# Side-chain swaps in a nanobody against APOBEC-3G

This site on APOBEC-3G, a DNA cytidine deaminase, mixes aromatic and aliphatic side chains with arginines and exposed backbone. A binder must cover the oily surface without burying polar groups unpaired. All structures and outcomes here were predicted by computation, and none was tested experimentally.

Target: MAAREIVCYEVEHMHNGTWVPLHQHRGFILNKASNNPGFPEGRHGELCLLDLISFWKLDLAQCYRVTCFISWSPCFSCAEKVAEFLQENPHVNLRIFAARIYDYQQGYKKGLRRLDRAGASISVMKYSEFRHCWDTFVDHRGHPFQPWEGLDEHSQDLSGRLQAVLQGN

Starting nanobody: QVQLVESGGGLVQPGGSLRLSCAASRSILDADFVGWYRQAPGKERESVASHFTDEPPEYADSVKGRFTISRDNAKNTVYLQMNSLKPEDTAVYYCTTASDAFFSESWGQGTQVTVSS

Co-folded model of the target and the binder:
Amino acid sequence: MAAREIVCYEVEHMHNGTWVPLHQHRGFILNKASNNPGFPEGRHGELCLLDLISFWKLDLAQCYRVTCFISWSPCFSCAEKVAEFLQENPHVNLRIFAARIYDYQQGYKKGLRRLDRAGASISVMKYSEFRHCWDTFVDHRGHPFQPWEGLDEHSQDLSGRLQAVLQGN
Amino acid sequence: QVQLVESGGGLVQPGGSLRLSCAASRSILDADFVGWYRQAPGKERESVASHFTDEPPEYADSVKGRFTISRDNAKNTVYLQMNSLKPEDTAVYYCTTASDAFFSESWGQGTQVTVSS
């Protein structure tokens, strides 16, 4: 089974100065590679999430925060589409936590900066995000999250690299 | 957890070739991604070659046309064929795999490649 990315998402709405969860808009997307004649290149999980947000028909008079936890930071083309979405949908605030930086494609730094300028919060997943995703999205059957060796060191390294990219380096 | 062990590094003259191997402790058929990174002394780690399942491999501009990533699923091994080697290719090379199992990833311990006359 081949999967390009995992997207876990949560939605909150602003109520009297406090972010309040919308539990009916919590879930995950497994964007697995498949033979799909209608989609010759497939559909990335972050774009599937945008489709879901549009489908929910959120109240334009309210403010929402969508938090997503993704396997790979968005590629250049996805970053542009997400940024356009945010510009067209000011009622939606987006926080992105990526497990890995997709740095294999030319232009990935430009895409990340585009998202940042569009107002998206971009961060690397650390222990707390992995634990949260384990506790919230995995059928763990009561087993606690067990971090792997080197998680903290790798997350710290990736965080430093992401900050350098966002600062123009 | 998948354990990865790189081999095939060494000292080679400019213009020479090496093939790096990355042996996996269990099947890599379910790996969504296999890749090679390198890190030279005093420099940041950089991507070299990547292969998402069902897509063409991608390469850093500095190695396009010279390096080829491949894998042999029957042998649970990922390869990096490096031709026309240059001194700037000198680095420790790491292989990595990623799967859909809860954001998991694996990295090897690295193999040294030195290109010098």
């Amino acid at each position: 089974m081949a999967a390009r990315e995992i997207v876990c998402y949560e939605v909150e709405h602003m109520h009297n100065g406090t972010w309040v969860p919308l539990h009916q808009h919590r879930g995950f997307i497994l964007n697995k590679a498949s033979n799909n004649p209608g989609f010759p290149e497939g559909r990335h999980g972050e774009l599937c999430l945008l489709d879901l947000i549009s489908f929910w028909k959120l109240d334009l008079a309210q403010c929402y925060r969508v938090t997503c936890f993704i396997s790979w930071s968005p590629c250049f083309s996805c970053a542009e589409k997400v940024a356009e979405f945010l510009q067209e949908n000011p009622h939606v605030n987006l926080r992105i936590f990526a497990a890995r930086i997709y740095d294999y494609q030319q232009g990935y730094k430009k895409g990340l900066r585009r998202l940042d300028r569009a107002g998206a919060s971009i961060s690397v997943m650390k222990y707390s995000e992995f634990r949260h995703c384990w506790d919230t999205f995995v059928d763990h059957r009561g087993h606690p999250f067990q971090p792997w060796e080197g998680l903290d060191e790798h997350s710290q390294d990736l965080s430093g690299r992401l900050q350098a990219v966002l600062q123009g380096n | 957890q998948v354990q990865l062990v790189e081999s095939g590094g060494g000292l080679v003259q400019p213009g020479g070739s090496l093939r790096l191997s990355c042996a996996a402790s269990r099947s890599i058929l379910d790996a969504d991604f296999v890749g090679w990174y390198r890190q030279a002394p005093g420099k940041e780690r950089e991507s070299v070659a990547s292969h998402f399942t069902d897509e063409p491999p991608e390469y850093a501009d500095s190695v396009k046309g010279r390096f080829t990533i491949s894998r042999d699923n029957a042998k649970n091994t990922v390869y990096l064929q490096m031709n026309s080697l240059k001194p700037e290719d000198t680095a420790v090379y790491y292989c990595t795999t990623a799967s859909d199992a809860f954001f998991s990833e694996s990295w090897g311990q690295g193999t040294q490649v030195t290109v010098s006359s």

Numbering is sequential along each chain, not by an antibody scheme. Every swap was made in the binder's best design so far, called the template.

## Trial 1: D100Y

D100 in CDR3 lay against target A3 and I6. When D100Y was introduced, predicted binding declined sharply. No reliable pose emerged, so the starting arrangement may have lacked room for a ring.

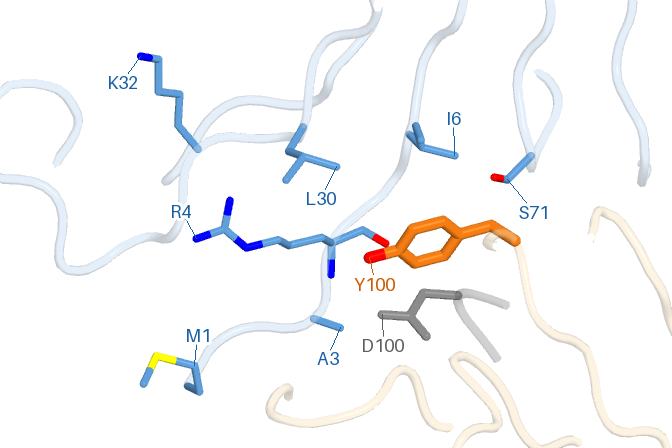
D100Y near target A3, R4 and I6, with the old side chain gray, the new one orange and target residues blue. Only one of the repeated predictions is pictured each time, with dashes for its possible hydrogen bonds; the text follows the consensus of the predictions, so the two can differ.

## Trial 2: G35P and S50V

G35 in CDR1 grazed target Y104, and S50 in CDR2 rested against it. The variant's predicted binding was far weaker than the template's. Its placement was uncertain; proline may have distorted the backbone, or valine crowded Y104.

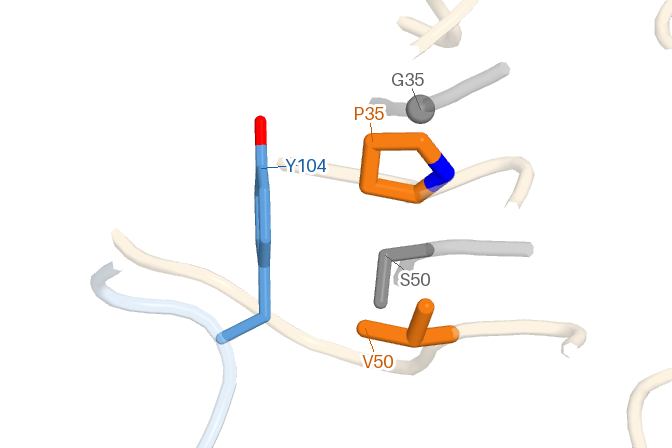
G35P and S50V beside target Y104.

## Trial 3: T53V and D100W

T53 in CDR2 touched target A2, while D100 touched target A3 and I6. This pair greatly underperformed the template in predicted binding. No credible complex formed, perhaps again because of bulk at 100, though T53V could have contributed.

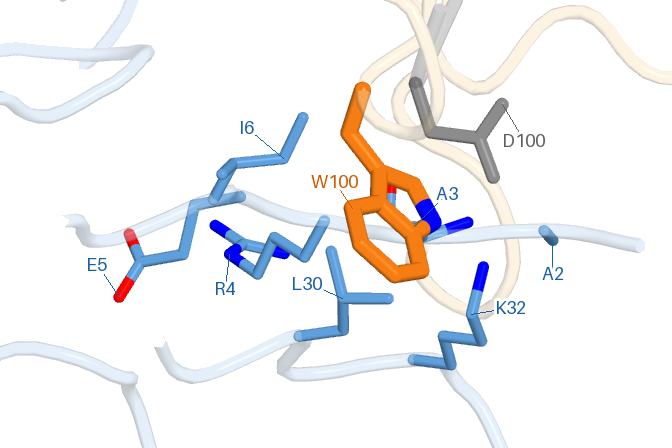
D100W overlaid on the earlier pose, near target A3, I6 and L30.

## Trial 4: E55W and E105I

E55 in CDR2 formed a salt bridge with target R4. E105 in CDR3 touched target R100 and hydrogen-bonded to H154. With both swaps, predicted binding fell steeply. The pose was unresolved, plausibly because neither hydrophobic replacement could supply those polar bonds.

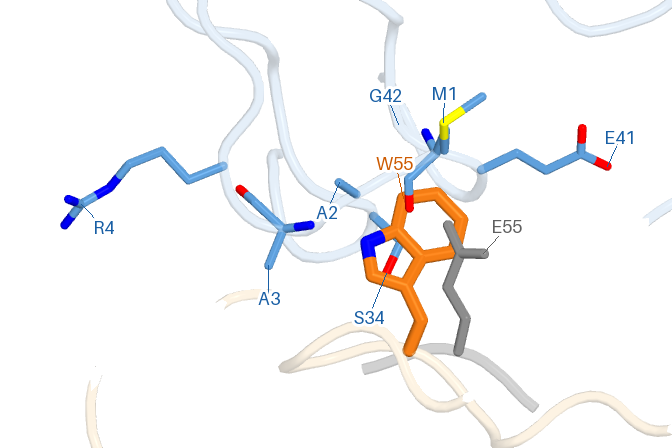
E55W near target A3 and R4.

## Trial 5: S50G and T96D

S50 rested against target Y104, which T96 in CDR3 only brushed. Predicted binding was stronger than the template's, and both swaps were kept.

D96 formed a salt bridge with target R100 and a hydrogen bond to Y104, while G50 hardly reached that ring. The pose shifted: binder Y37 lost its contacts with target D103 and Y104, and binder E58 met target Q105. Charge pairing and extra room may both have helped.

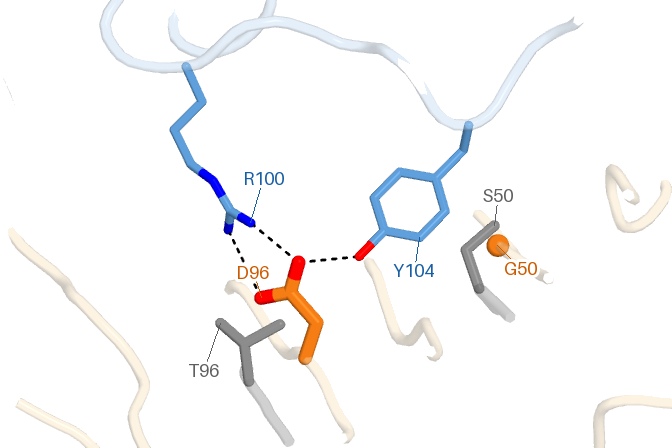
S50G and T96D with target R100 and Y104.

## Trial 6: L29S and D32S

In CDR1, L29 had no persistent contact, while D32 touched target A3 and R4 and hydrogen-bonded to the R4 backbone. The variant outperformed the template in predicted binding and replaced it. S29 stayed clear of the target and S32 only skimmed A3 and R4, so the contacts did not explain the gain.

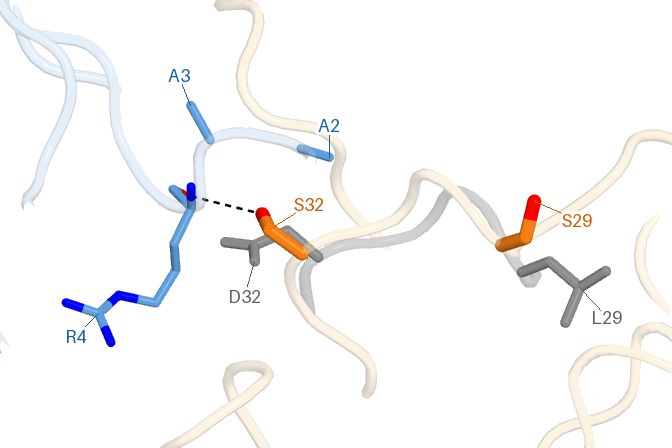
L29S and D32S with target A2, A3 and R4.

## Trial 7: D100Y

D100 now lay against target R4 and I6. When D100Y was introduced into this template, predicted binding improved, and the swap was retained.

Y100 contacted target A3, E5, I6 and L30, with backbone hydrogen bonds to I6 and S71. Binder F102 also gained target I6 and A99. The same swap had fared badly in trial 1, so the intervening swaps, perhaps through the shifted pose, had apparently made room for the ring.

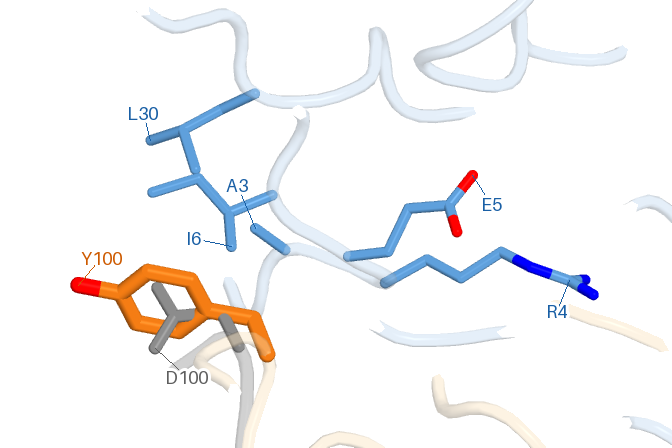
D100Y with target A3, E5, I6 and L30.

## Trial 8: F102I and S104V

In CDR3, F102 by now filled a largely hydrophobic target pocket lined by I6, C8, F69, I70, S71, A99, M125, F130 and C133. Binder S104 had no lasting contact. Predicted binding was much weaker than the template's.

I102 reached only target F69, I70, M125 and F130, and V104 found no partner. The smaller, branched isoleucine probably underfilled the pocket.

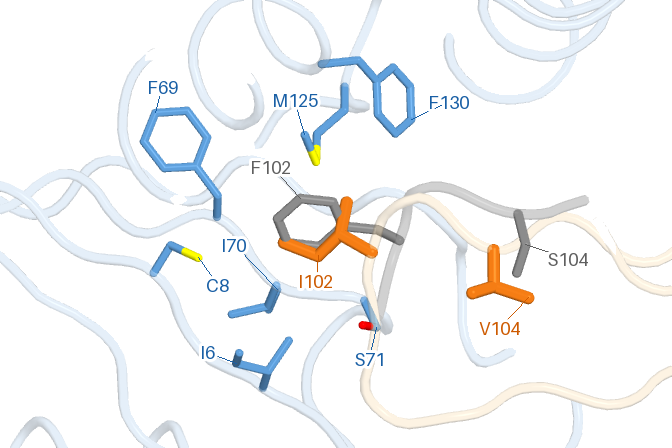
F102I and S104V with target F69, I70, M125 and F130.

## Trial 9: Y59R and T97R

Y59 in CDR2 grazed target Q106, and T97 in CDR3 made a backbone hydrogen bond to target R100. The variant underperformed the template in predicted binding.

R59 and R97 merely brushed target Y104 and R100, respectively, and binder Y100 lost its bond to target S71. Added positive charge near an arginine may have been unfavorable.

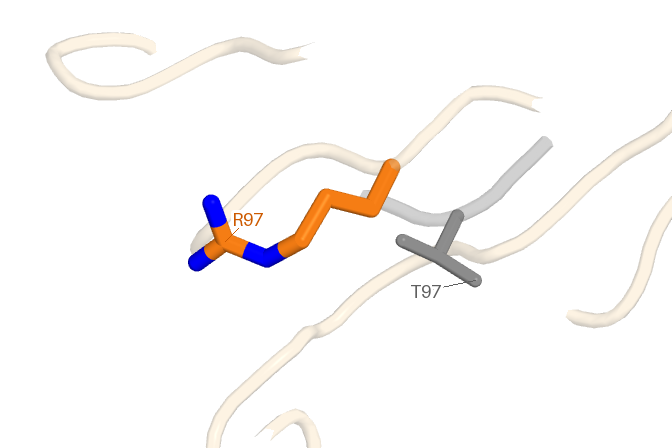
T97R, with no target residue close enough to draw.

## Trial 10: E58V and A101S

E58 in CDR2 touched target Q105, and A101 in CDR3 lightly met target I6 and S71. With these swaps, predicted binding dropped substantially.

V58 lay against target Y104 instead, and S101 grazed I6. Binder E55 and D96 lost hydrogen bonds to target H44 and Y104, respectively. Those losses may have outweighed a new salt bridge from binder E105 to target R100.

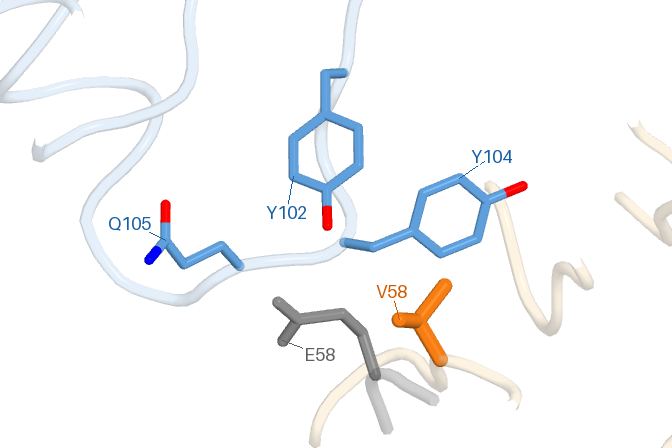
E58V near target Y102, Y104 and Q105.

## Trial 11: Y100N and F102P

Y100 covered the target's N-terminal segment and L30, while F102 occupied the pocket. Predicted binding was far weaker than the template's.

N100 kept only target E5 and the bond to S71, and P102 scarcely touched the pocket. Binder F103 also lost target C133 and W134. Removing both rings probably loosened the whole loop.

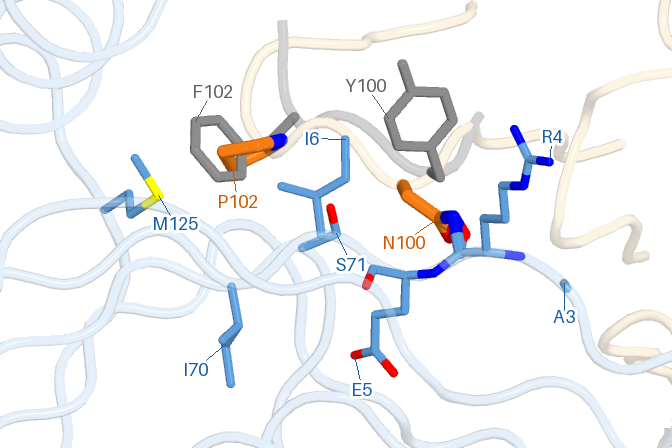
Y100N and F102P near target E5, I6 and S71.

## Trial 12: A101D and S104V

A101 grazed target I6 and S71, while S104 had no regular partner. The variant surpassed the template in predicted binding, and both swaps were carried forward.

Neither new residue held a contact, although binder S32 gained a hydrogen bond to the target A3 backbone. Any benefit was presumably indirect. Because S104V appeared here too, F102I was the likelier cause of the loss in trial 8.

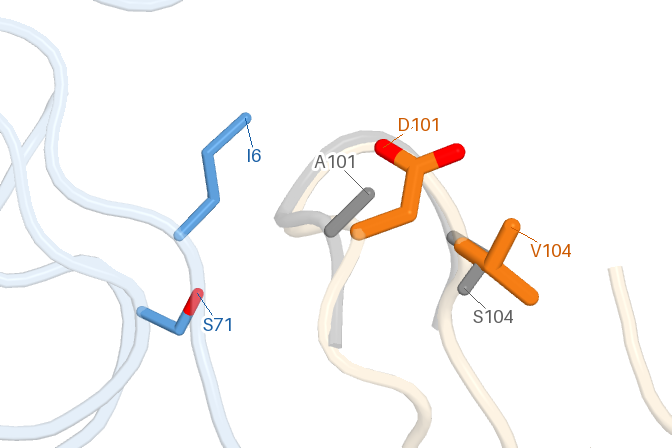
A101D and S104V with target I6 and S71.

## Trial 13: E55A and F103A

E55 paired with target R4 and hydrogen-bonded to H44. F103 in CDR3 covered target F130, C133, W134, V138 and F145. When both became alanine, predicted binding declined steeply.

A55 lost its contacts, and A103 only brushed target W148. The lost salt bridge, the uncovered hydrophobic patch, or both could have been responsible.

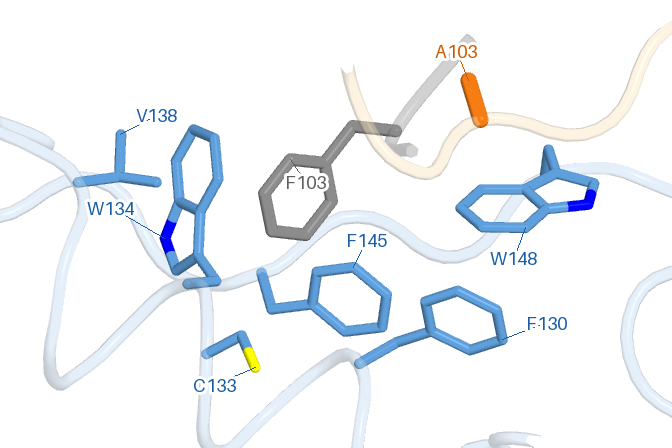
F103A near target F130, W134, F145 and W148.

## Trial 14: A31L and G50N

A31 in CDR1 had no stable contact, and G50 just reached target Y104. Predicted binding was much weaker than the template's.

L31 remained unengaged, N50 pressed against Y104, and binder S32 lost its hydrogen bonds to the target A3 and R4 backbone. Bulk at 50 may have displaced the binder, consistent with trials 2 and 5, though no trial isolated this position.

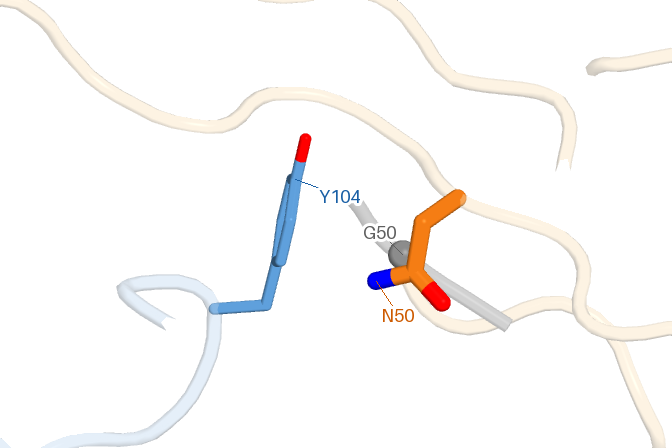
G50N beside target Y104.

## Trial 15: F102Y

F102 sat among target I6, I70, M125, F130 and their neighbors. The tyrosine variant fell far short of the template in predicted binding. It had no dependable pose, suggesting that the pocket lacked space or a polar partner for the added hydroxyl.

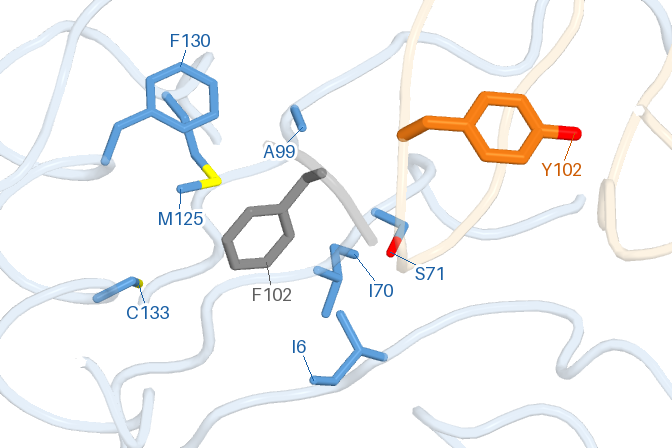
F102Y overlaid on the earlier pose, near target I6, I70, M125 and F130.

## Trial 16: F33L and F102G

F33 in CDR1 lay against target W72 and Y104, and F102 filled the pocket. With both swaps, predicted binding declined heavily. The binder could not be placed reliably, probably because glycine emptied the pocket, leucine weakened the aromatic contacts, or both.

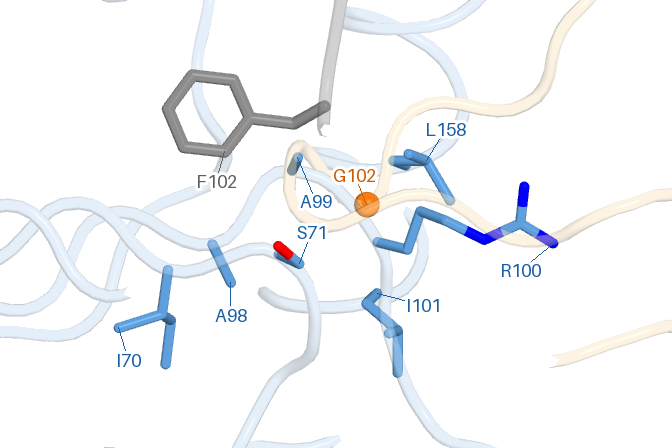
F102G overlaid on the earlier pose, near target I70, S71 and A99.

## The final design

The best design came from trial 12 and carried L29S, D32S, S50G, T96D, D100Y, A101D and S104V. Its predicted binding was far stronger than the starting nanobody's, and its interface was modelled with confidence.

Final nanobody: QVQLVESGGGLVQPGGSLRLSCAASRSISDASFVGWYRQAPGKERESVAGHFTDEPPEYADSVKGRFTISRDNAKNTVYLQMNSLKPEDTAVYYCDTASYDFFVESWGQGTQVTVSS

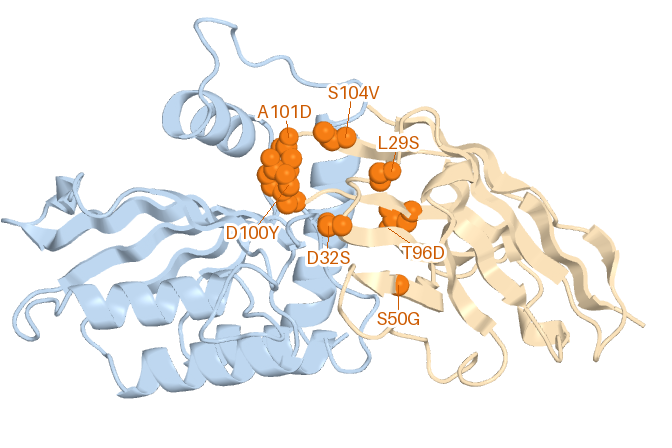
The final complex, with the target pale blue, the binder pale orange and changed side chains as orange spheres.

## What the predictions favored

The predictions favored an aromatic CDR3. Phenylalanine at binder 102 filled the pocket around target I70, M125 and F130, while binder F103 covered the patch around target W134. Tyrosine at binder 100 helped beside target I6, but only after other swaps. Binder F33 and F52 added rings against target W72.

Around this core, the preferred design set acidic side chains against arginines: binder E55 at target R4 and binder D96 at target R100. It also had glycine at 50 beside target Y104, and serine at 32 bonded to the target's N-terminal backbone.

The predictions argued against a hydroxyl or a smaller residue at binder 102. On the less certain evidence of paired swaps, they also disfavored bulk at 50, proline at 35, arginine at 59 or 97, and loss of the acids at 55 and 58 or the rings at 33, 100 and 103.